# A nanobody against a cupin surface of loops and strands

The site on this cupin domain-containing protein from Bacteroidota poses a problem of mixed chemistry. A phenylalanine, an isoleucine and a tyrosine offer surface to bury, but beside them lie a histidine-rich loop and an acidic helical turn flanked by arginines. A binder has to cover the nonpolar parts without stranding polar groups away from water.

Target: MNVFHQLESTPEKEIFGGWFGRMIHGENMTISYFRAKAGSILPRHSHPHEQISTVLEGELELTIGEETRICRLGDVAVIPSNVEHQARALTDVRVMDVFAPVREDYR

Starting nanobody: QVQLQESGGGLVQAGGSLRLSCTVSGRTSGVKAMGWFRQAAGKGREFVAAMNLLSDTIYHTDSVKGRFTISKDSAKNTMYLQMNSLKPEDTAVYYCAHSDRRFLDVTDPSYWNWGQGTQVTVSS

Here is the predicted structure of the unmutated complex.
Amino acid sequence: MNVFHQLESTPEKEIFGGWFGRMIHGENMTISYFRAKAGSILPRHSHPHEQISTVLEGELELTIGEETRICRLGDVAVIPSNVEHQARALTDVRVMDVFAPVREDYR
Amino acid sequence: QVQLQESGGGLVQAGGSLRLSCTVSGRTSGVKAMGWFRQAAGKGREFVAAMNLLSDTIYHTDSVKGRFTISKDSAKNTMYLQMNSLKPEDTAVYYCAHSDRRFLDVTDPSYWNWGQGTQVTVSS
């Protein structure tokens, strides 16, 4: 396992229409750096992985359960295991997500 | 070479519940996702719910939020759609579907392989 990574040389994968991610996997967690163009929607979904999301650039409309917020640089959200969530890019966005356990489907 | 066997459709009054089942057989090792779509008379097929079998990620369309639940029983190779609080607008042919794609837009019908469908009719 390589322990040092350079993000910009990590392959970008389209995980959902309009959502492109670069993933780094450890033993117990995955970090993902996503980008999306304004208007992109990640439809409502849930997964067993706990997720922490932080906006690095732009404005992201994030719905977790029944609560919706517009998140910007420095806003951080914790998405508990199996809680439904949805995202809409209001502008071009960059978002960092941390998952535990590892997102095997992202490998 | 993957076969889908759907069951559980029928006639139900508004406010009622149904559980659809979809059993997968054949060469199932390539199945990465399963889901449900529906088609009302005169309309195109609409995404309802799906599950990524690698991550257990679950997707639902907004119109069924809080009412429909997708689940699996891996020992029986069966996926379920529990439909509660049914409305006349839910009347449609419901199709079980599978995909061998690991990364997919679950709402795009072109990525799915379809069962024959089962009729759900919700009367007022």

Both chains are numbered sequentially, without an antibody numbering scheme. All structures and binding changes here come from computation, not from experiment.

Initially, the binder's CDR2 and adjoining framework run along target R44 to P48, with salt bridges from binder D62 to target R44 and binder K65 to target E66. CDR3 reaches target I15, F16 and the C-terminal residues. Both chains have a D105. Each mutant is made from, and compared with, the best design so far, called the incumbent.

## CDR2 and the histidine-rich loop

The first mutant combines G30S, I58S and T107F. Binder I58 forms a main-chain hydrogen bond with target S46, while G30 and T107 have no lasting contact. The set is predicted to be helpful and becomes the incumbent. S58 keeps the main-chain bond and adds another hydrogen bond to S46, F107 settles against target F16 and P43, and S30 stays unengaged. These gains plausibly outweigh the loss of binder T57's contacts with target H47 and R103 and of binder H60's bond to target E84, though no single change can take the credit.

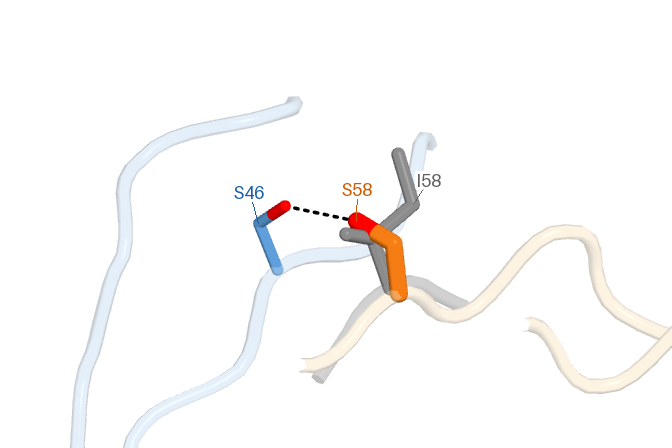
I58S beside target S46, with the old side chain gray, the new one orange and target residues blue. Each close-up shows one of several predicted models, with close polar atoms joined by dashes; the description keeps to bonds found in a majority of the models.

D56I and Y59D alter binder residues that rest on target P48 and H45, respectively. The result is a large predicted loss, and the model cannot place the nanobody reliably. Aspartate lacks the broad face that tyrosine offers a histidine, which may matter, but D56I could also contribute.

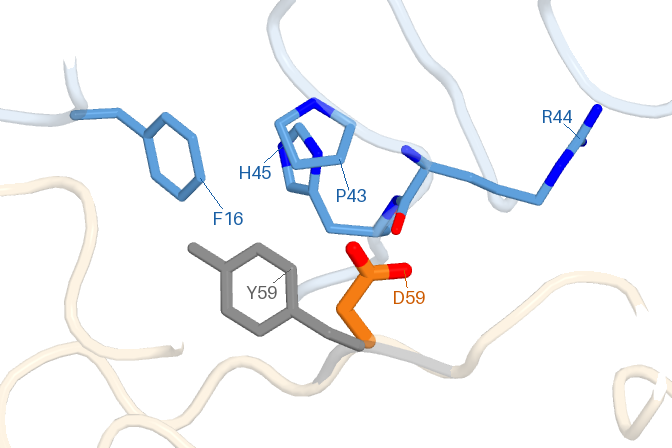
Y59D laid onto the incumbent's pose, near target F16, P43, R44 and H45.

N52E, D56N and Y59H revisit those two contacts and add binder N52, which grazes target D105. This mutant comes out far behind in the prediction, with its position on the target uncertain. A glutamate near target D105 could be repelled, and histidine may be an inadequate substitute for the larger tyrosine.

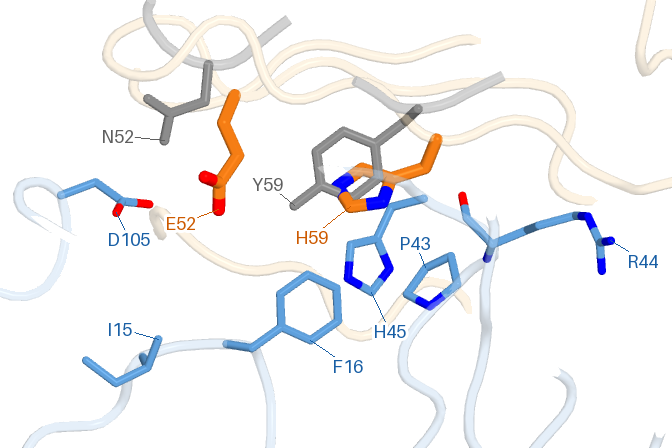
Y59H and N52E with target I15, F16, P43, R44, H45 and D105.

T57W and Y59N replace the binder residues lying against target H45. The pair is predicted to diminish binding sharply, and no dependable complex emerges. Tryptophan may crowd the loop, while asparagine gives up the aromatic ring.

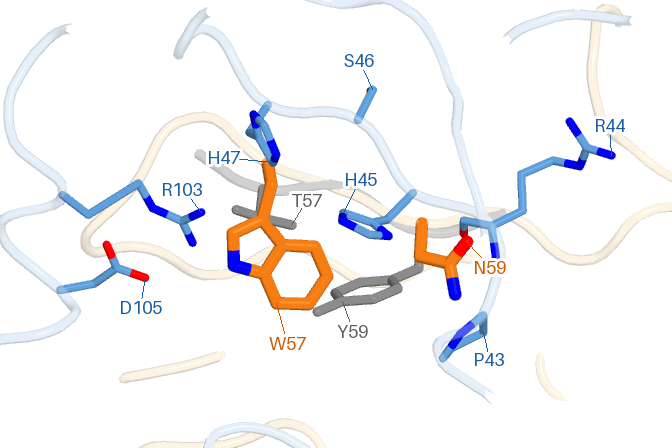
T57W and Y59N laid onto the incumbent's pose, near target P43 to H47, R103 and D105.

## The base of CDR3

Y111N and W112Y change binder residues that make no steady contact with the target. The mutant is predicted to bind better, and both changes are carried forward. Neither new residue engages the target, so the contacts do not explain the gain. An effect on the shape of CDR3 is possible.

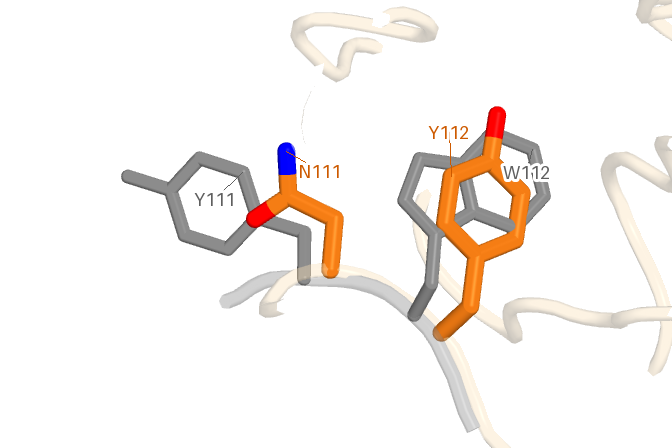
Y111N and W112Y, with no target residue close enough to be drawn.

## The helical turn and the patch around target F16

S55F, D56F and F107V act at separate spots: binder S55 touches target D105, D56 touches target P48, and F107 covers target F16 and P43. They are predicted to be very harmful, leaving the binding arrangement unresolved. Two phenylalanines may be too bulky and nonpolar for the CDR2 tip, and valine has less reach toward F16.

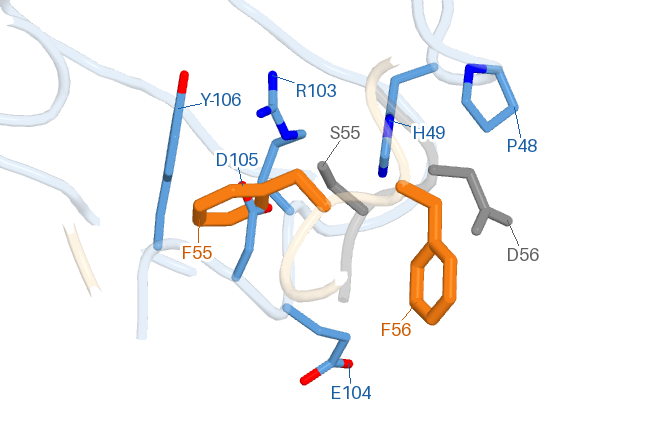
S55F and D56F laid onto the incumbent's pose, near target P48, H49 and R103 to Y106.

In the mutant carrying T57N and F103H, the affected contacts are binder T57 on target H45 and binder F103 on target I15, D105 and Y106. Predicted binding falls steeply, and the model settles on no trustworthy placement. Histidine keeps a ring, but a more polar one that probably suits I15 and Y106 less well. The part played by T57N cannot be separated out.

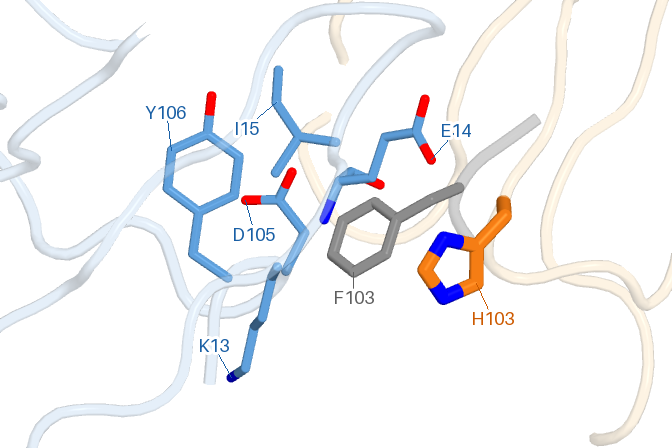
F103H laid onto the incumbent's pose, among target K13, E14, I15, D105 and Y106.

Y59I comes paired with R102I. Binder Y59 lies on target H45, and R102 hydrogen-bonds to the backbone of target D105 and R107, although it sits near the like-charged target K13. The prediction puts this mutant far behind, without a credible docked structure. Isoleucine supplies neither a flat ring nor side-chain hydrogen-bond donors, so both changes are suspects.

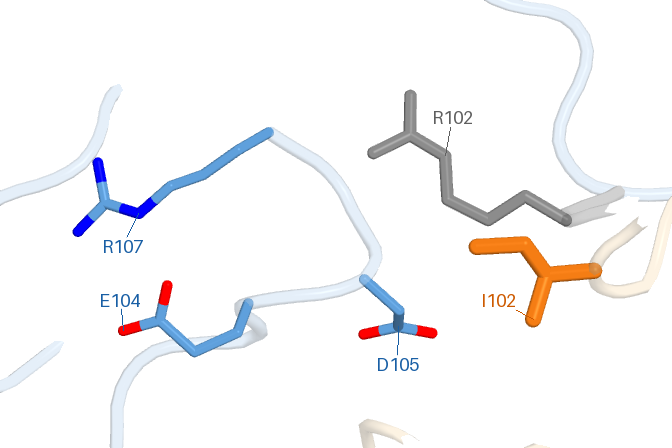
R102I near target E104, D105 and R107.

S58I and F107D replace the binder serine bonded to target S46 and the ring covering target F16 and P43. A large predicted loss follows. I58 retains only the main-chain bond, D107 finds no stable partner, and binder H60 loses its backbone bond to target R44. Contacts appear from binder T57, Y59 and D105 to target H47, P43 and G17, respectively, but apparently do not compensate. A carboxylate is probably a poor match for the nonpolar patch.

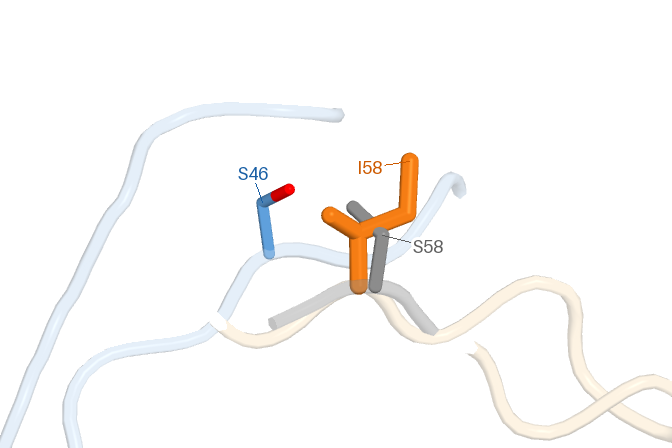
S58I beside target S46.

S55Y, R102Q and F107M change the binder's contact with target D105, its bonds to the C-terminal backbone and its cover over target F16 and P43. The mutant is predicted to bind much worse, and its orientation is in doubt. Tyrosine may not fit where serine does, and neither glutamine nor methionine reproduces the group it replaces.

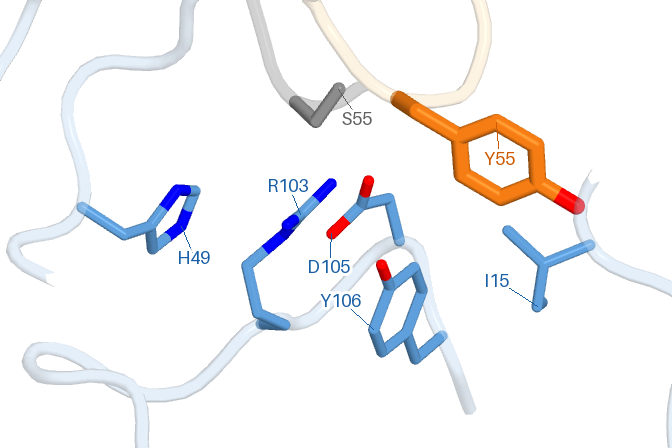
S55Y among target I15, H49, R103, D105 and Y106.

S55Q and D105Y enlarge binder S55, which meets target D105, and binder D105, which only brushes target F16. Together they are predicted to be strongly harmful, with no reliable model of the complex. Crowding is possible at either site. The binder's aspartate might also help shape CDR3 despite its slight contact.

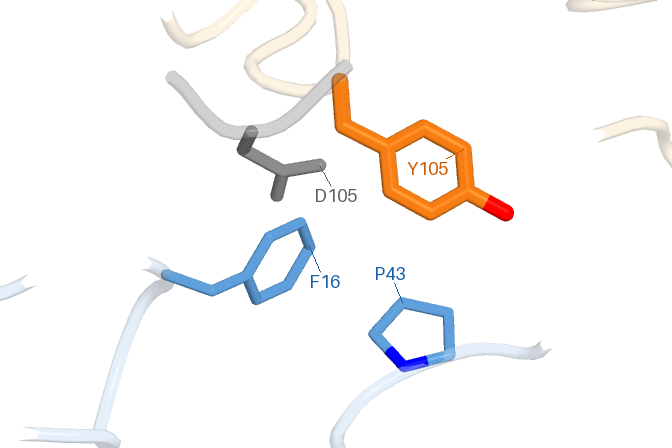
Binder D105Y laid onto the incumbent's pose, near target F16 and P43.

## Backbone contacts at target S46 and the C-terminus

S58G and R102Q alter the binder residues hydrogen-bonded to target S46 and to the backbone of target D105 and R107. This mutant comes out far behind in the prediction. G58 keeps only the main-chain bond, and Q102 reaches target D105 but no longer R107. The shorter, neutral glutamine seems unable to span both, and glycine may loosen CDR2. Being rid of the like charge near target K13 does not make up the difference.

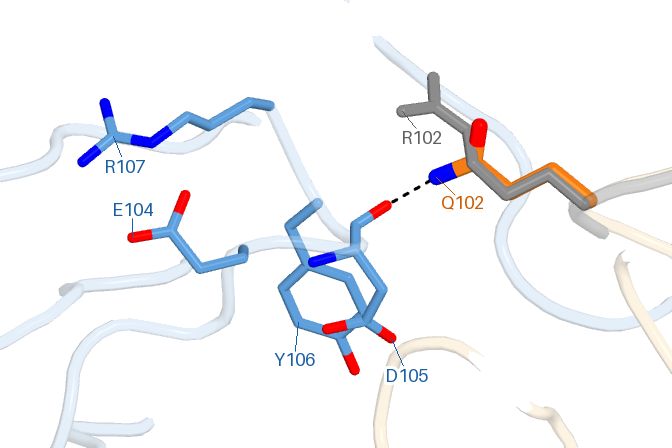
R102Q near target E104, D105, Y106 and R107.

S58I, D105E and F107L affect the binder's hold on target S46, its glancing contact with target F16, and its ring against F16 and P43. The combination is predicted to diminish binding. I58 keeps just the main-chain bond, and binder H60 again loses its bond to target R44. L107 touches P43 but misses F16, while E105 meets target G17 and approaches the like-charged target E14. Reduced burial and repulsion could both contribute.

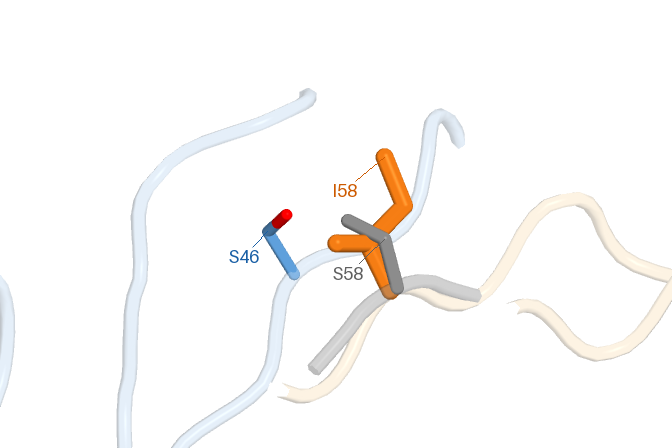
S58I next to target S46.

V31I changes a CDR1 residue with no regular target contact, and the accompanying R102T replaces the arginine bonded to the backbone of target D105 and R107. The outcome is a predicted loss. Neither new residue engages the target, and binder F107 loses touch with target F16. Threonine is probably too short to reach the backbone, and the arginine may also steady the rest of CDR3.

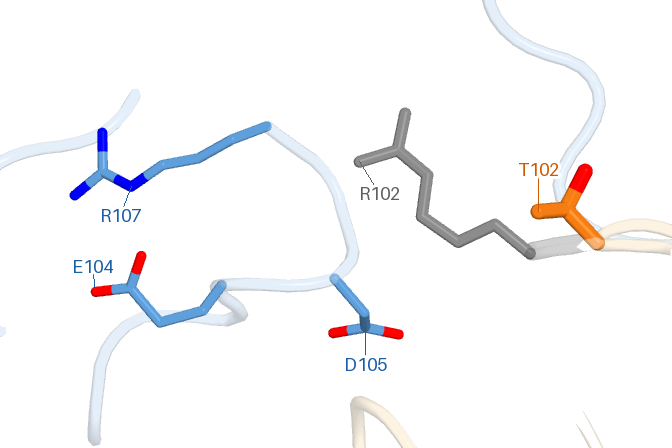
R102T near target E104, D105 and R107.

S58R and F103Y change the binder serine at target S46 and the ring against target I15, D105 and Y106. The pair is predicted to be harmless but no improvement, so the incumbent stays. R58 retains only the main-chain bond. Y103 keeps the ring contacts, adds target K13 and hydrogen-bonds to the backbone of target D105 and Y106, while binder R102 gains a bond to the backbone of target E104. These additions may offset the lost serine bond, or both changes may matter little.

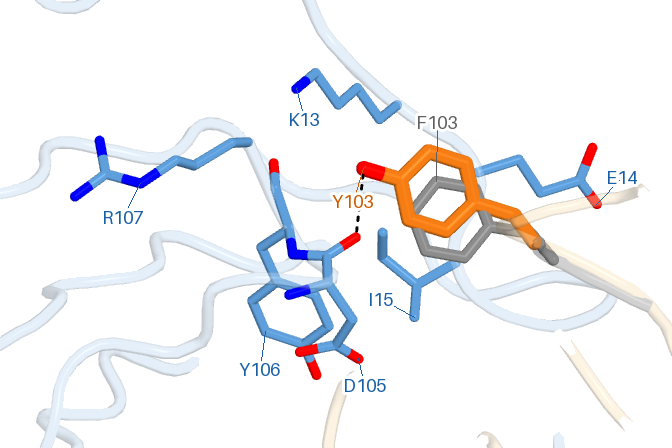
F103Y among target K13, E14, I15, D105, Y106 and R107.

## The edges of the CDR2 and CDR3 contacts

N52L and L104P replace binder residues that only skim target D105 and F16, respectively. They are predicted to boost binding greatly, and the mutant becomes the incumbent. L52 has no persistent target contact, P104 still just skims F16, and binder F103 loses its contact with target D105. The contacts therefore do not account for the gain. Proline may stiffen CDR3 in a useful shape, and leucine may improve packing within the binder, but neither is tested alone.

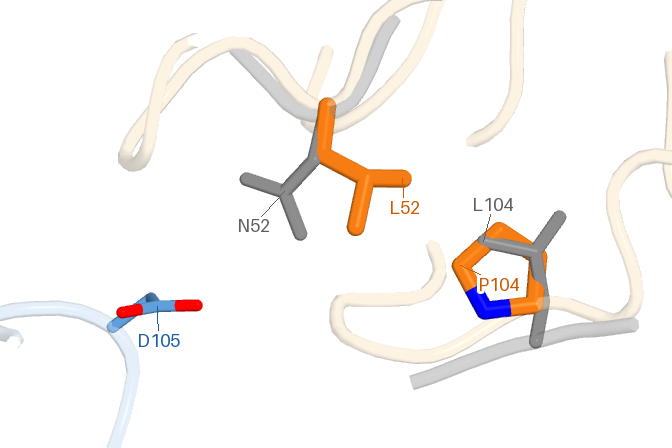
L104P and N52L, with target D105.

S55D, F103G and V106N involve binder S55 on target D105, F103 on target I15 and Y106, and V106 at the fringe of target F16. The mutant is predicted to bind far worse, and the model gives it no convincing position. Aspartate would face another acid, glycine removes the ring, and asparagine puts polarity near F16. Any of these could be costly.

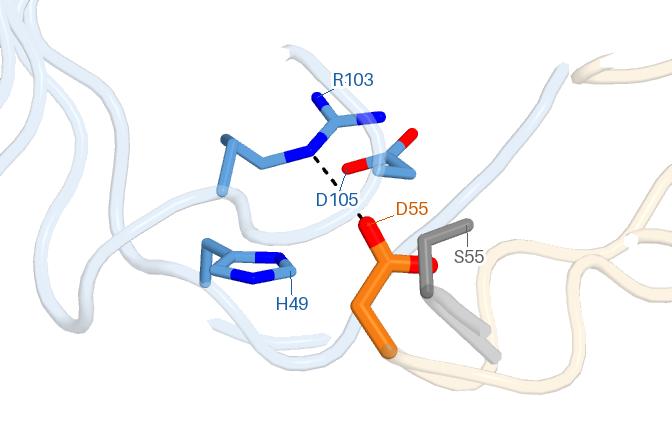
S55D near target H49, R103 and D105.

S58H and D105F replace the binder serine bonded to target S46 and the binder aspartate that lightly touches target F16. The predicted loss is large. H58 keeps only the main-chain bond, although F105 now lies against target F16 and G17 and binder F103 regains target D105. Added nonpolar contact is evidently not enough. The cost may lie in the missing serine bond or in a structural role of the aspartate.

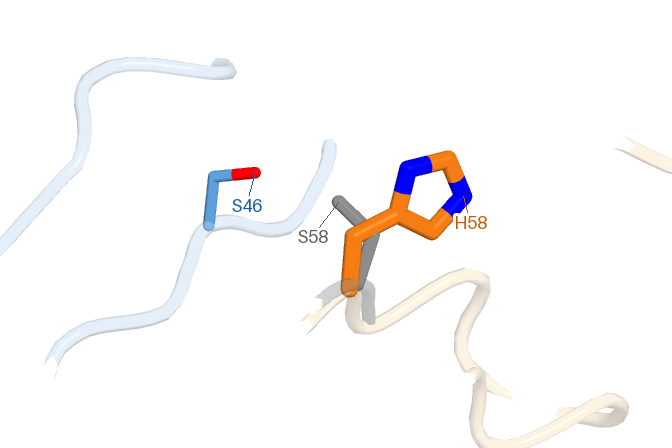
S58H beside target S46.

## What the target wants

The best design overall carries G30S, N52L, I58S, L104P, T107F, Y111N and W112Y. It is predicted to bind far better than the starting nanobody, with a confidently modelled interface.

Final nanobody: QVQLQESGGGLVQAGGSLRLSCTVSGRTSSVKAMGWFRQAAGKGREFVAAMLLLSDTSYHTDSVKGRFTISKDSAKNTMYLQMNSLKPEDTAVYYCAHSDRRFPDVFDPSNYNWGQGTQVTVSS

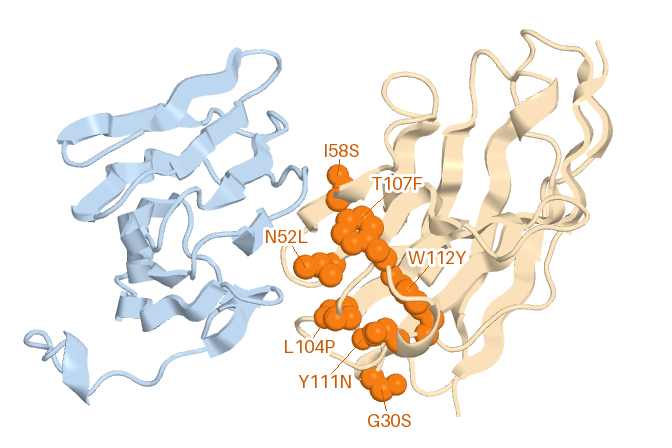
The final complex, with the target pale blue, the binder pale orange and side chains that differ from the start as orange spheres.

Because changes always come in groups, preferences at single positions are inferences. Along the histidine-rich loop, the predictions favor keeping binder T57 and Y59 against target H45, D56 against P48, and the backbone bonds from positions 58 and 60 to target S46 and R44. Serine at 58 adds a hydrogen bond, though arginine is tolerated alongside F103Y. Binder 55 seems to need a small, neutral side chain beside target D105. The framework salt bridges from D62 and K65 persist but are untested.

In CDR3, the predictions favor arginine at 102 for the target's C-terminal backbone, phenylalanine or tyrosine at 103 for target I15 and Y106, and phenylalanine at 107 for target F16 and P43. They also favor the pairs L52 with P104 and N111 with Y112, which contribute little direct contact. The things to avoid are removing those aromatic rings or Y59, shortening R102, placing bulk or negative charge beside target D105, and swapping the binder's own D105 for a larger residue.